# Substitutions in a minibinder against dynein light chain

The target was dynein light chain from Bilateria.

Target sequence: MEPGRSSADLLSPRQAIIKNVDLSEDGQADALLLTAEALTNFHENKDIAHFIKRGFEQKYGGVWHCIAGRDFGTYVTHEATNFIYFYMDGVAVLLYKCG

Starting binder sequence: MVDVIILSDGTIQIIPDPSITSEFEATFDKDTNILEVVEYDANGNIIDEFGLRAPSDDSDEDNYVYAFFGDDDILIRIRFKQ

Computed backbone of the complex, before any changes:
């Protein structure tokens, strides 16, 4: 019955470090899985950020911002909710809901 | 794509994308390393804003940060130069 690969297998060899979050556990898992999939399929951080943004909008609705780079810190100016800031495989990602 | 370039002396260059009707302003505080970017609509209303803290090191590499914003997937590329 085992297909030999699961969502956990996709994430298993990757280093994921959540730095800050205000997002459901399911949302956190989805963000990490989408990012792992993006890293598998794309090499450029712009494509990674775009993939994550669209994936979240498709699954959760609304408008999301996604920021990706090799290194940056966050500065949340006000009352940001529905956000996650994390590193995976040396890529920093900030994902949060617009509006 | 809109380019936001922060020079080593802290000055900012914004290279607009003529296909985008929004306008962008940015400020950088060298003491805090905080960059703030504000998006305005054609009427001058704030649409969105965000802040980033510049990396403490890695000035010799092309350390681009990419932000996809809003309903229109506006792409902003941010570069912190030396």
């Amino acid at each position: 019955m085992e297909p030999g690969r699961s969502s956990a297998d996709l994430l298993s060899p990757r280093q994921a470090i959540i730095k800050n979050v205000d997002l459901s556990e399911d949302g956190q898992a989805d963000a990490l899985l989408l990012t792992a999939e993006a890293l598998t399929n794309f090499h450029e951080n712009k494509d990674i950020a775009h993939f994550i943004k669209r994936g979240f909008e498709q699954k959760y609705g609304g408008v999301w911002h996604c920021i990706a780079g090799r290194d940056f810190g966050t500065y949340v100016t006000h009352e940001a909710t529905n956000f996650i800031y994390f590193y995976m495989d040396g890529v920093a990602v900030l994902l949060y809901k617009c509006g | 794509m809109v380019d936001v370039i922060i020079l080593s002396d802290g000055t900012i260059q914004i290279i607009p994308d003529p296909s985008i009707t929004s306008e962008f302003e940015a400020t950088f505080d060298k003491d805090t390393n905080i960059l703030e970017v504000v998006e305005y609509d054609a009427n001058g209303n704030i649409i969105d804003e965000f802040g980033l803290r510049a990396p403490s090191d890695d000035s010799d590499e092309d350390n681009y940060v990419y932000a996809f914003f809003g309903d229109d997937d506006i792409l902003i590329r941010i570069r912190f130069k030396q």

All structures and binding effects described here were computed, and none was measured.

## Candidate 1

Glu49Thr/Asp62Tyr/Gly70Trp made the modelled interaction far weaker than that of the starting design, which remained the current lead. No reliable pose emerged. Binder Glu49 and Asp62 had only grazed the target, whereas the loop backbone at Gly70 had hydrogen-bonded to target Lys53 and His65. A bulky tryptophan may have disturbed that loop, although its effect was not isolated.

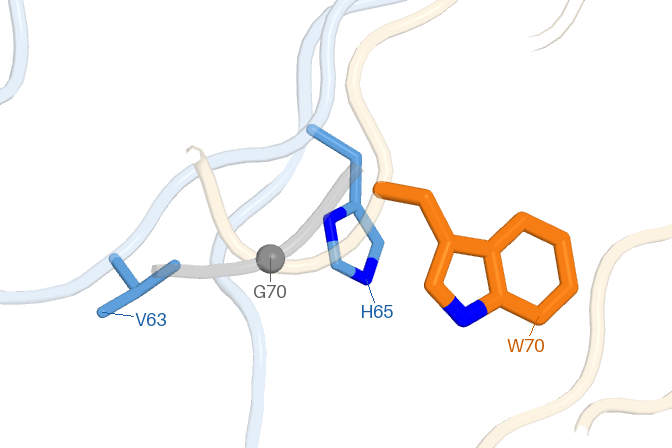
Gly70Trp is overlaid on the earlier pose, with the old side chain gray, the new one orange, and target Val63 and His65 blue. These views use one predicted model apiece and draw its polar contacts as dashes; the text follows the consensus of the predictions, so the two can differ.

## Candidate 2

Asp71His left computed binding essentially unchanged and was not retained. Both residues rested against target Val63 from a binder loop, suggesting that this contact did not require a negative charge.

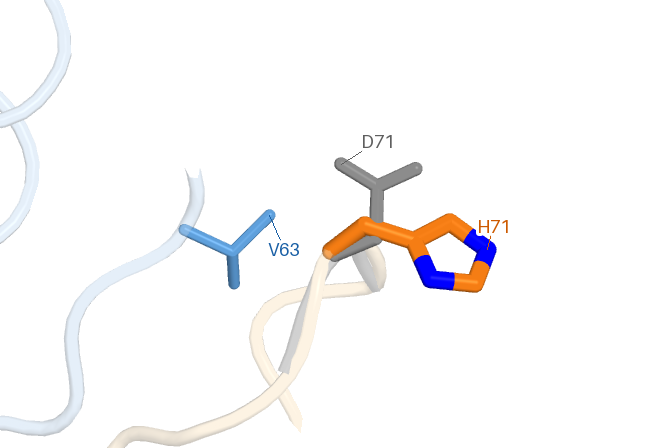
Asp71His is shown with target Val63.

## Candidate 3

Phe68Val was computed to be favorable and became the current lead. On binder strand 6, valine gave up phenylalanine's contact with target Lys46 but kept those with helix residues Ala49, His50 and Lys53, along with the backbone pairing to Cys66.

Elsewhere, binder Glu36 and Arg53 gained hydrogen bonds to target Tyr75 and the Thr74 backbone, respectively. Binder Asp73 settled against target His50, while binder Leu52 lost contact with target Phe72. The smaller, strand-favoring side chain may have let the binder seat better beside the helix.

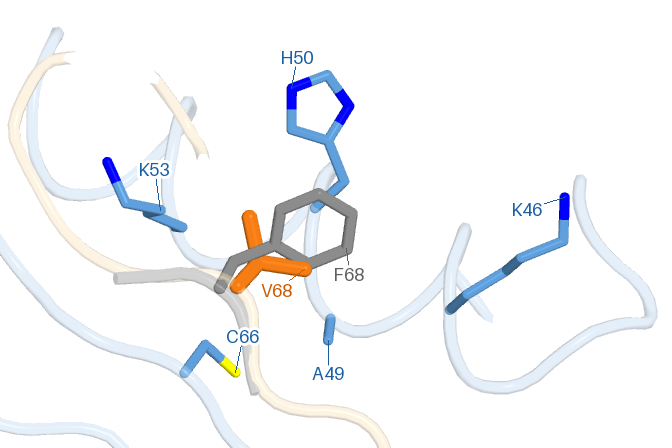
Phe68Val is shown with target Lys46, Ala49, His50, Lys53 and Cys66.

## Candidate 4

With Phe50Ile/Arg53Gln/Tyr64Glu, computed binding went down sharply, and the candidate was discarded. It could not be placed with confidence. In the current lead, Phe50 lay against target Ile67, Arg53 engaged target Gly73 and Thr74, and loop residue Tyr64 made only marginal contact. The substitutions removed aromatic bulk and made the binder more negative, but neither change could be singled out as the cause.

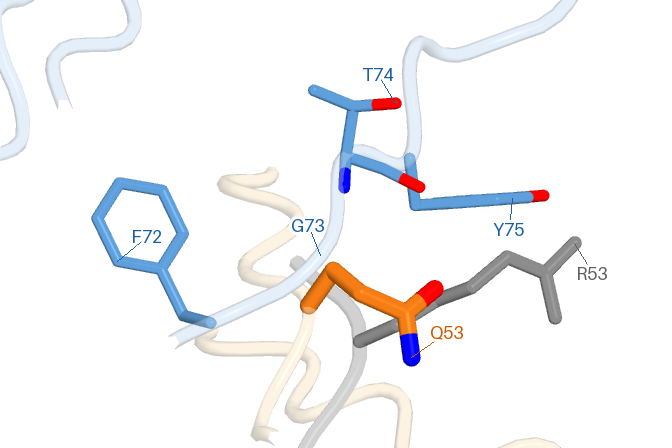
Arg53Gln is overlaid on the earlier pose beside target Phe72, Gly73, Thr74 and Tyr75.

## Candidate 5

Phe50Trp was computed to be about neutral and was not kept. The larger ring on binder strand 5 contacted target Tyr96 instead of Ile67. Binder Asp48 and Leu52 gained contacts with target Cys98 and Phe72, respectively, and target Arg70 exchanged a hydrogen bond with binder Asp62 for a salt bridge with Glu61. The rearrangement brought no clear net benefit.

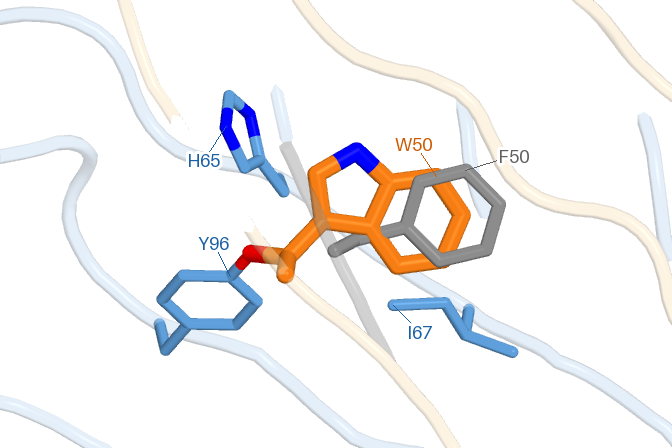
Phe50Trp is shown with target His65, Ile67 and Tyr96.

## Candidate 6

Tyr66Phe was expected neither to help nor to hurt, so tyrosine stayed. Phenylalanine preserved strand 6's packing against target Asn45 and Lys46 and its backbone pairing with Ala68. The hydroxyl therefore appeared dispensable, even though binder Arg53 and Asp62 lost their respective hydrogen bonds to target Thr74 and Arg70.

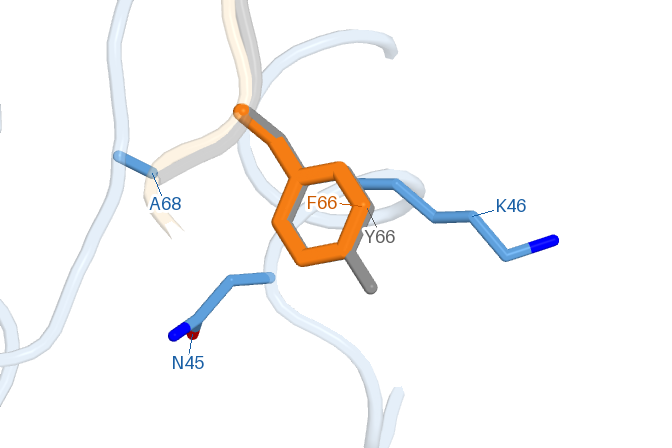
Tyr66Phe is shown with target Asn45, Lys46 and Ala68.

## Candidate 7

Leu52Gln/Phe69Leu/Asp73Glu was computed to be strongly unfavorable and was dropped. Its pose was unresolved. Previously, binder Leu52 had contacted target Ile67, and binder Phe69 had contacted target His65. Asp73, on binder strand 7, had hydrogen-bonded to target His50 and formed salt bridges with Lys53 and Arg54. Added polarity at a hydrophobic contact, altered packing or a longer acid could each have contributed.

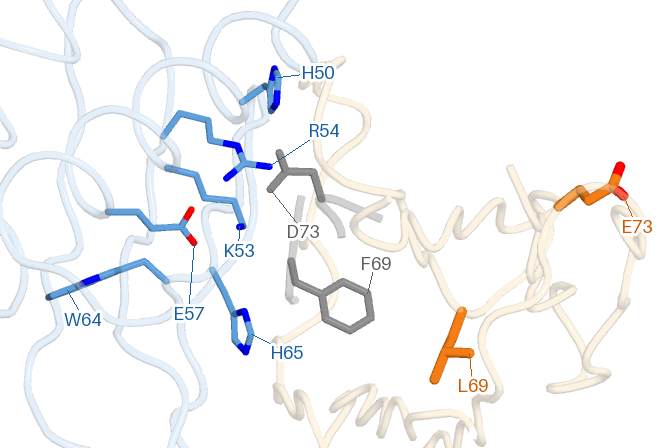
Asp73Glu and Phe69Leu are overlaid on the earlier pose beside target His50, Lys53, Arg54 and His65.

## Candidate 8

The modelled interaction got stronger with Asp48Asn/Phe69Ile, and both substitutions entered the current lead. Binder Asn48, on strand 5, packed against target His65, which aspartate had only brushed in the preceding lead. Ile69, on strand 6, maintained phenylalanine's contact with the same histidine. A neutral amide and a compact hydrophobic residue may together have suited this site, outweighing lost hydrogen bonds to target Thr74 and Arg70.

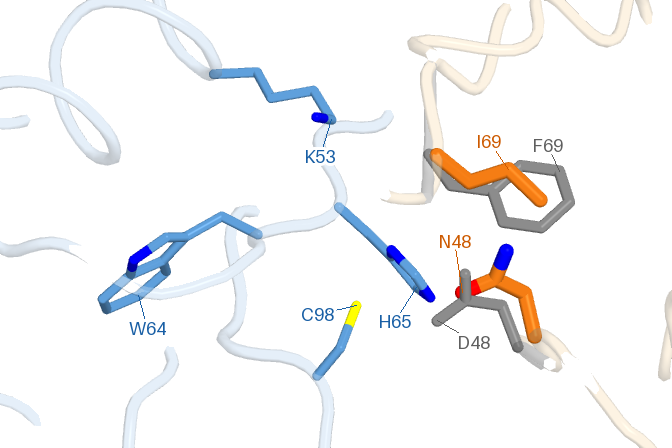
Asp48Asn and Phe69Ile are shown with target Lys53, Trp64, His65 and Cys98.

## Candidate 9

Glu49Ile/Asp73Lys was expected to hurt greatly and was rejected. The binder adopted a different pose, with Ile49 skimming target Asp9, Leu10 and Leu11, and Lys73 scarcely reaching target Leu33. Binder Glu49's backbone hydrogen bond to target His65 disappeared, as did Asp73's salt bridge to target Lys53. Charge reversal beside the helix's basic residues was a plausible cause, though it was not tested alone.

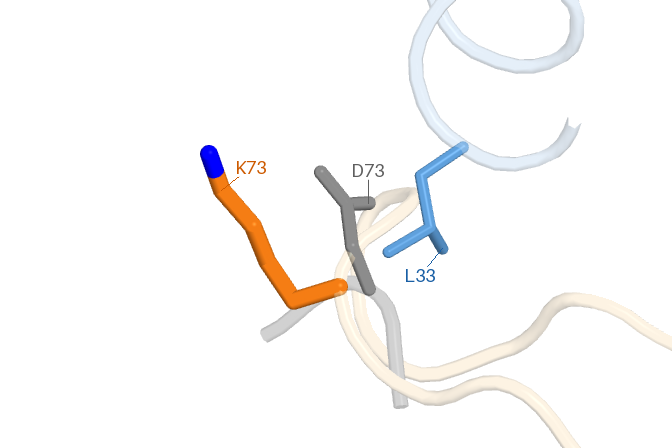
Asp73Lys is shown in an overlay with target Leu33.

## Candidate 10

Computed binding went down with Arg53Asn, so arginine was retained. Asparagine preserved strand 5's packing and backbone hydrogen bond with target Gly73, leaving no local explanation. Binder Glu36 did lose contact with target Tyr75, which might have reflected a small shift in seating.

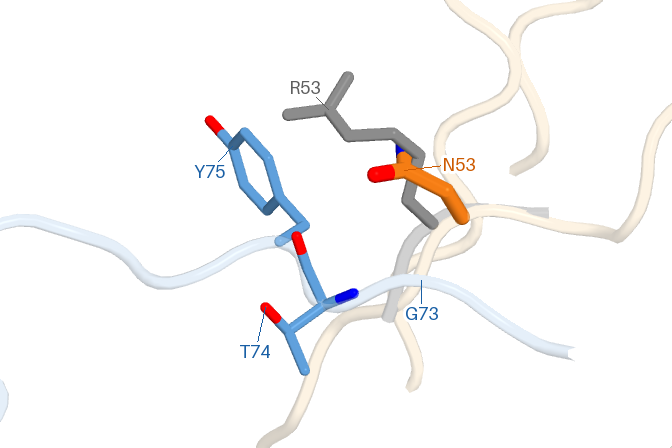
Arg53Asn is shown with target Gly73, Thr74 and Tyr75.

## Candidate 11

Asn63Asp/Tyr66Leu/Ala67Leu made the modelled interaction much weaker and was set aside. No dependable pose was obtained. Binder Asn63 and Ala67 had made only glancing contacts, while Tyr66 had rested against target Asn45 and Lys46 and paired with Ala68. Because phenylalanine had been tolerated at position 66, loss of the aromatic ring was one possible explanation.

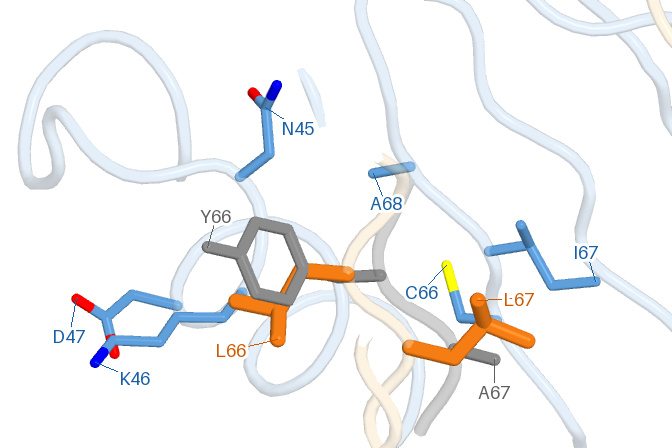
Tyr66Leu and Ala67Leu are overlaid on the earlier pose beside target Asn45, Lys46, Ile67 and Ala68.

## Candidate 12

Computed binding held roughly steady with Phe50Ile/Asp71Lys, and the current lead stood. Binder position 50 switched from target Ile67 to His65, while binder Lys71 met target Val63 more fully than aspartate had. Both positions appeared permissive, making Phe50Ile less likely to have been the sole problem in candidate 4.

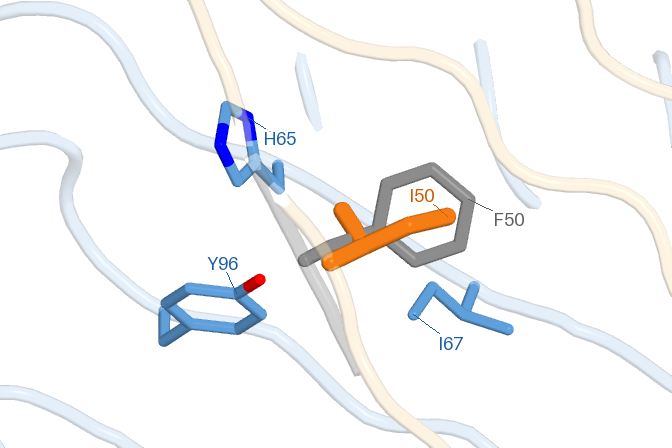
Phe50Ile is shown with target His65, Ile67 and Tyr96.

## Candidate 13

Gly51Pro/Ala67Leu had little computed effect and was not carried forward. Replacing small residues with faint contacts, binder Pro51 reached target Tyr75 and binder Leu67 reached target Ile67. Binder Phe50 moved from target Ile67 to His65 and Tyr96, Asp57 gained a salt bridge to target Arg70, and Glu36 lost contact with target Tyr75. Filling these spaces apparently redistributed the packing without improving it overall.

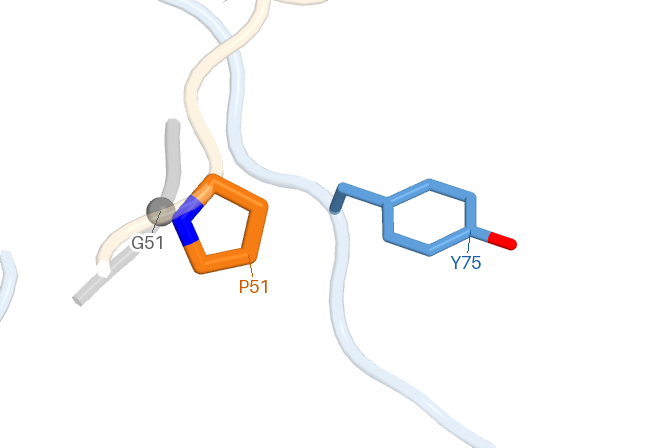
Gly51Pro is shown with target Tyr75.

## Candidate 14

Asp62Glu/Asn63His/Asp73Pro was computed to be highly unfavorable and was discarded. The pose changed: binder loop positions 62 and 63 lost their light contacts around target Arg70, and Pro73 lay against target Leu33. Proline removed the acid that had engaged target His50 and Lys53 and, lacking a backbone amide hydrogen, may also have disrupted strand 7. The loop substitutions could have contributed too.

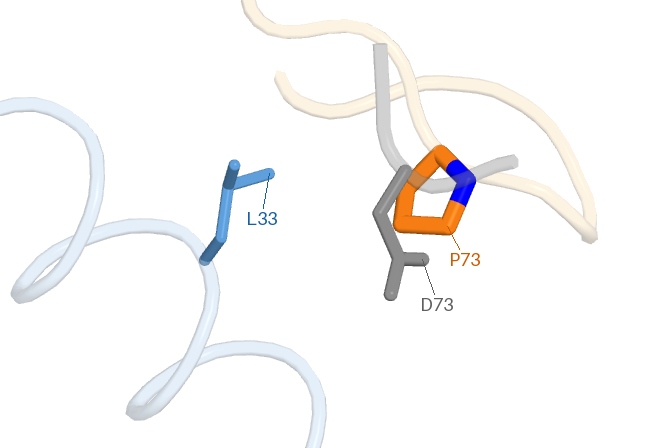
Asp73Pro is shown in an overlay with target Leu33.

## Candidate 15

With Phe50Ile/Gly51Ser/Val65Ile, computed binding went up, and all three substitutions joined the current lead. On binder strand 5, Ile50 contacted target His65 instead of Ile67, and Ser51 packed against target Tyr75, which glycine had only grazed. On strand 6, Ile65 kept valine's contact with target Phe72. Binder Arg53 regained its hydrogen bond to target Thr74, while Glu36 lost contact with target Tyr75.

Since Phe50Ile had been part of a neutral pair, fuller packing at position 51 or 65 was a plausible source of the gain, but neither was isolated.

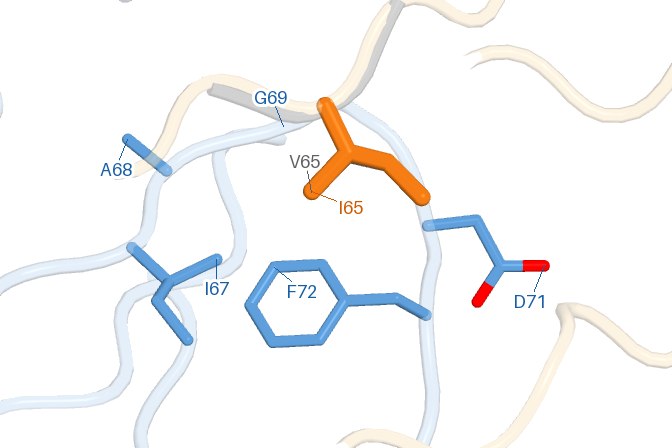
Val65Ile is shown with target Ile67, Ala68, Gly69, Asp71 and Phe72.

## Candidate 16

Ile65Met/Val68Ile/Leu75Met was expected to hurt and was not adopted. Each binder position kept its target partners: Phe72 for position 65; Ala49, His50, Lys53 and Cys66 for position 68; and Lys46 for position 75. The contacts thus did not explain the decline, although methionine's flexibility or extra bulk beside the helix might have mattered.

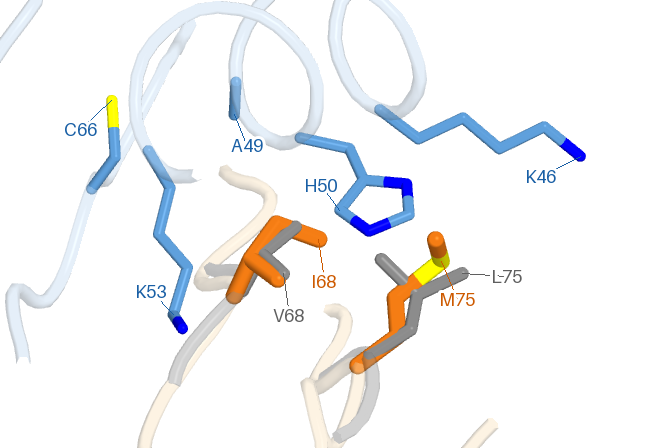
Val68Ile and Leu75Met are shown with target Lys46, Ala49, His50, Lys53 and Cys66.

## Candidate 17

The modelled interaction got weaker with Ser56Tyr/Ile65Met, leaving the current lead in place. Binder loop position 56 remained at the fringe of target Asp71. Binder Met65 reached target Ile67 as well as Phe72, but Arg53 lost its hydrogen bond to target Thr74. Ile65Met was shared with the previous candidate, suggesting, without proving, that this strand position preferred a β-branched residue.

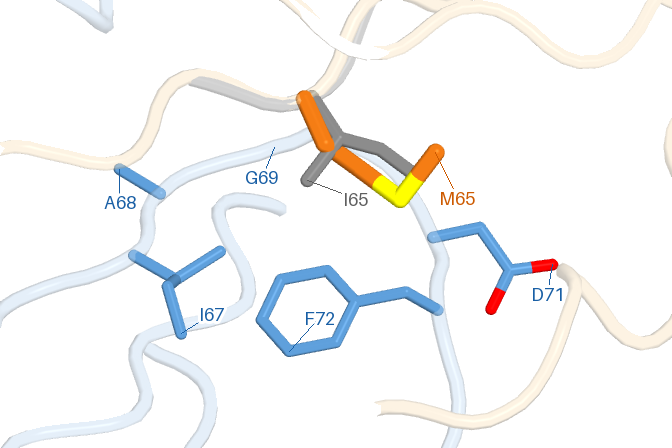
Ile65Met is shown with target Ile67, Ala68, Gly69, Asp71 and Phe72.

## Candidate 18

Ile65Val/Ile69Phe sent computed binding steeply down, and both isoleucines were kept. The restored starting residues still contacted target Phe72 and His65, respectively. However, binder Asn48 and Ile50 stopped packing against target His65, with Asn48 hydrogen-bonding to it instead, and binder Leu52 shifted from target Ile67 to Phe72. Phenylalanine may have displaced its new neighbors around the histidine, although the two reversions were not separated.

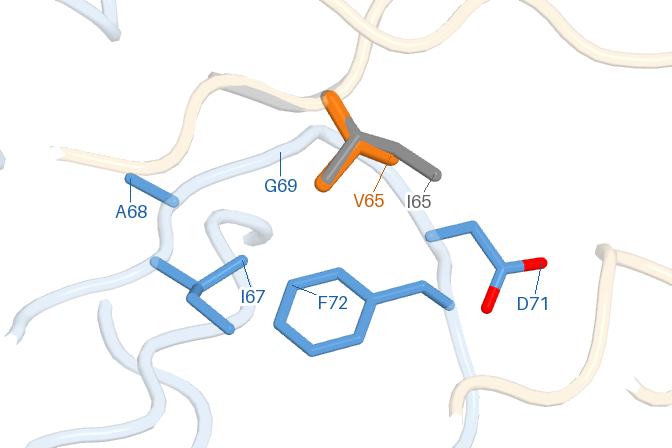
Ile65Val is shown with target Ile67, Ala68, Gly69, Asp71 and Phe72.

## Final design and target preferences

Candidate 15 was the best design overall. It carried Asp48Asn/Phe50Ile/Gly51Ser/Val65Ile/Phe68Val/Phe69Ile, had a confidently modelled interface, and was computed to be far more favorable than the starting design.

Final binder sequence: MVDVIILSDGTIQIIPDPSITSEFEATFDKDTNILEVVEYDANGNIINEISLRAPSDDSDEDNYIYAVIGDDDILIRIRFKQ

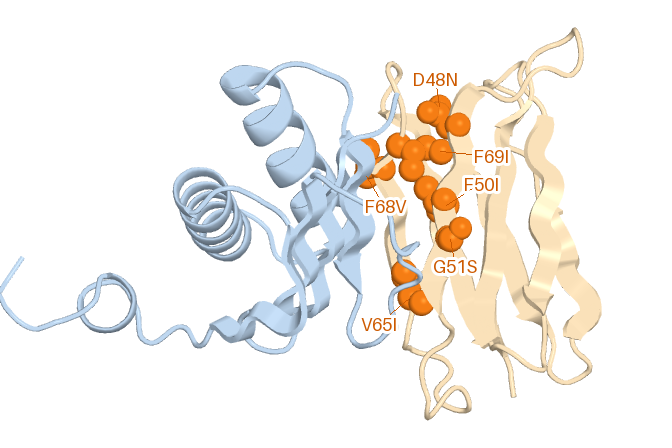
The final complex is shown with the target pale blue, the binder pale orange, and side chains that differ from the start as orange spheres.

The predictions favored a binder anchored by backbone pairing, from its positions 53, 66 and 68 to target Gly73, Ala68 and Cys66, respectively. Around these anchors, they favored mostly compact side chains: binder Asn48, Ile50 and Ile69 around target His65, Leu52 on target Ile67, Ile65 on target Phe72, and Ile34 and Ser51 on target Tyr75. Evidence for the substitutions in this group came only from combinations.

Facing the target helix, the predictions favored valine over phenylalanine at binder position 68, accepted tyrosine or phenylalanine at 66, and retained Leu75 against target Lys46. Aspartate at 73 complemented target His50, Lys53 and Arg54, and every combination that replaced it was computed to be far worse.

The predictions argued against shortening binder Arg53 to asparagine and, less conclusively, against methionine at 65, bulk at 70, polarity at 52 or loss of the ring at 66. Binder positions 50 and 71 tolerated variety, and additional contacts did not by themselves ensure a stronger modelled interaction.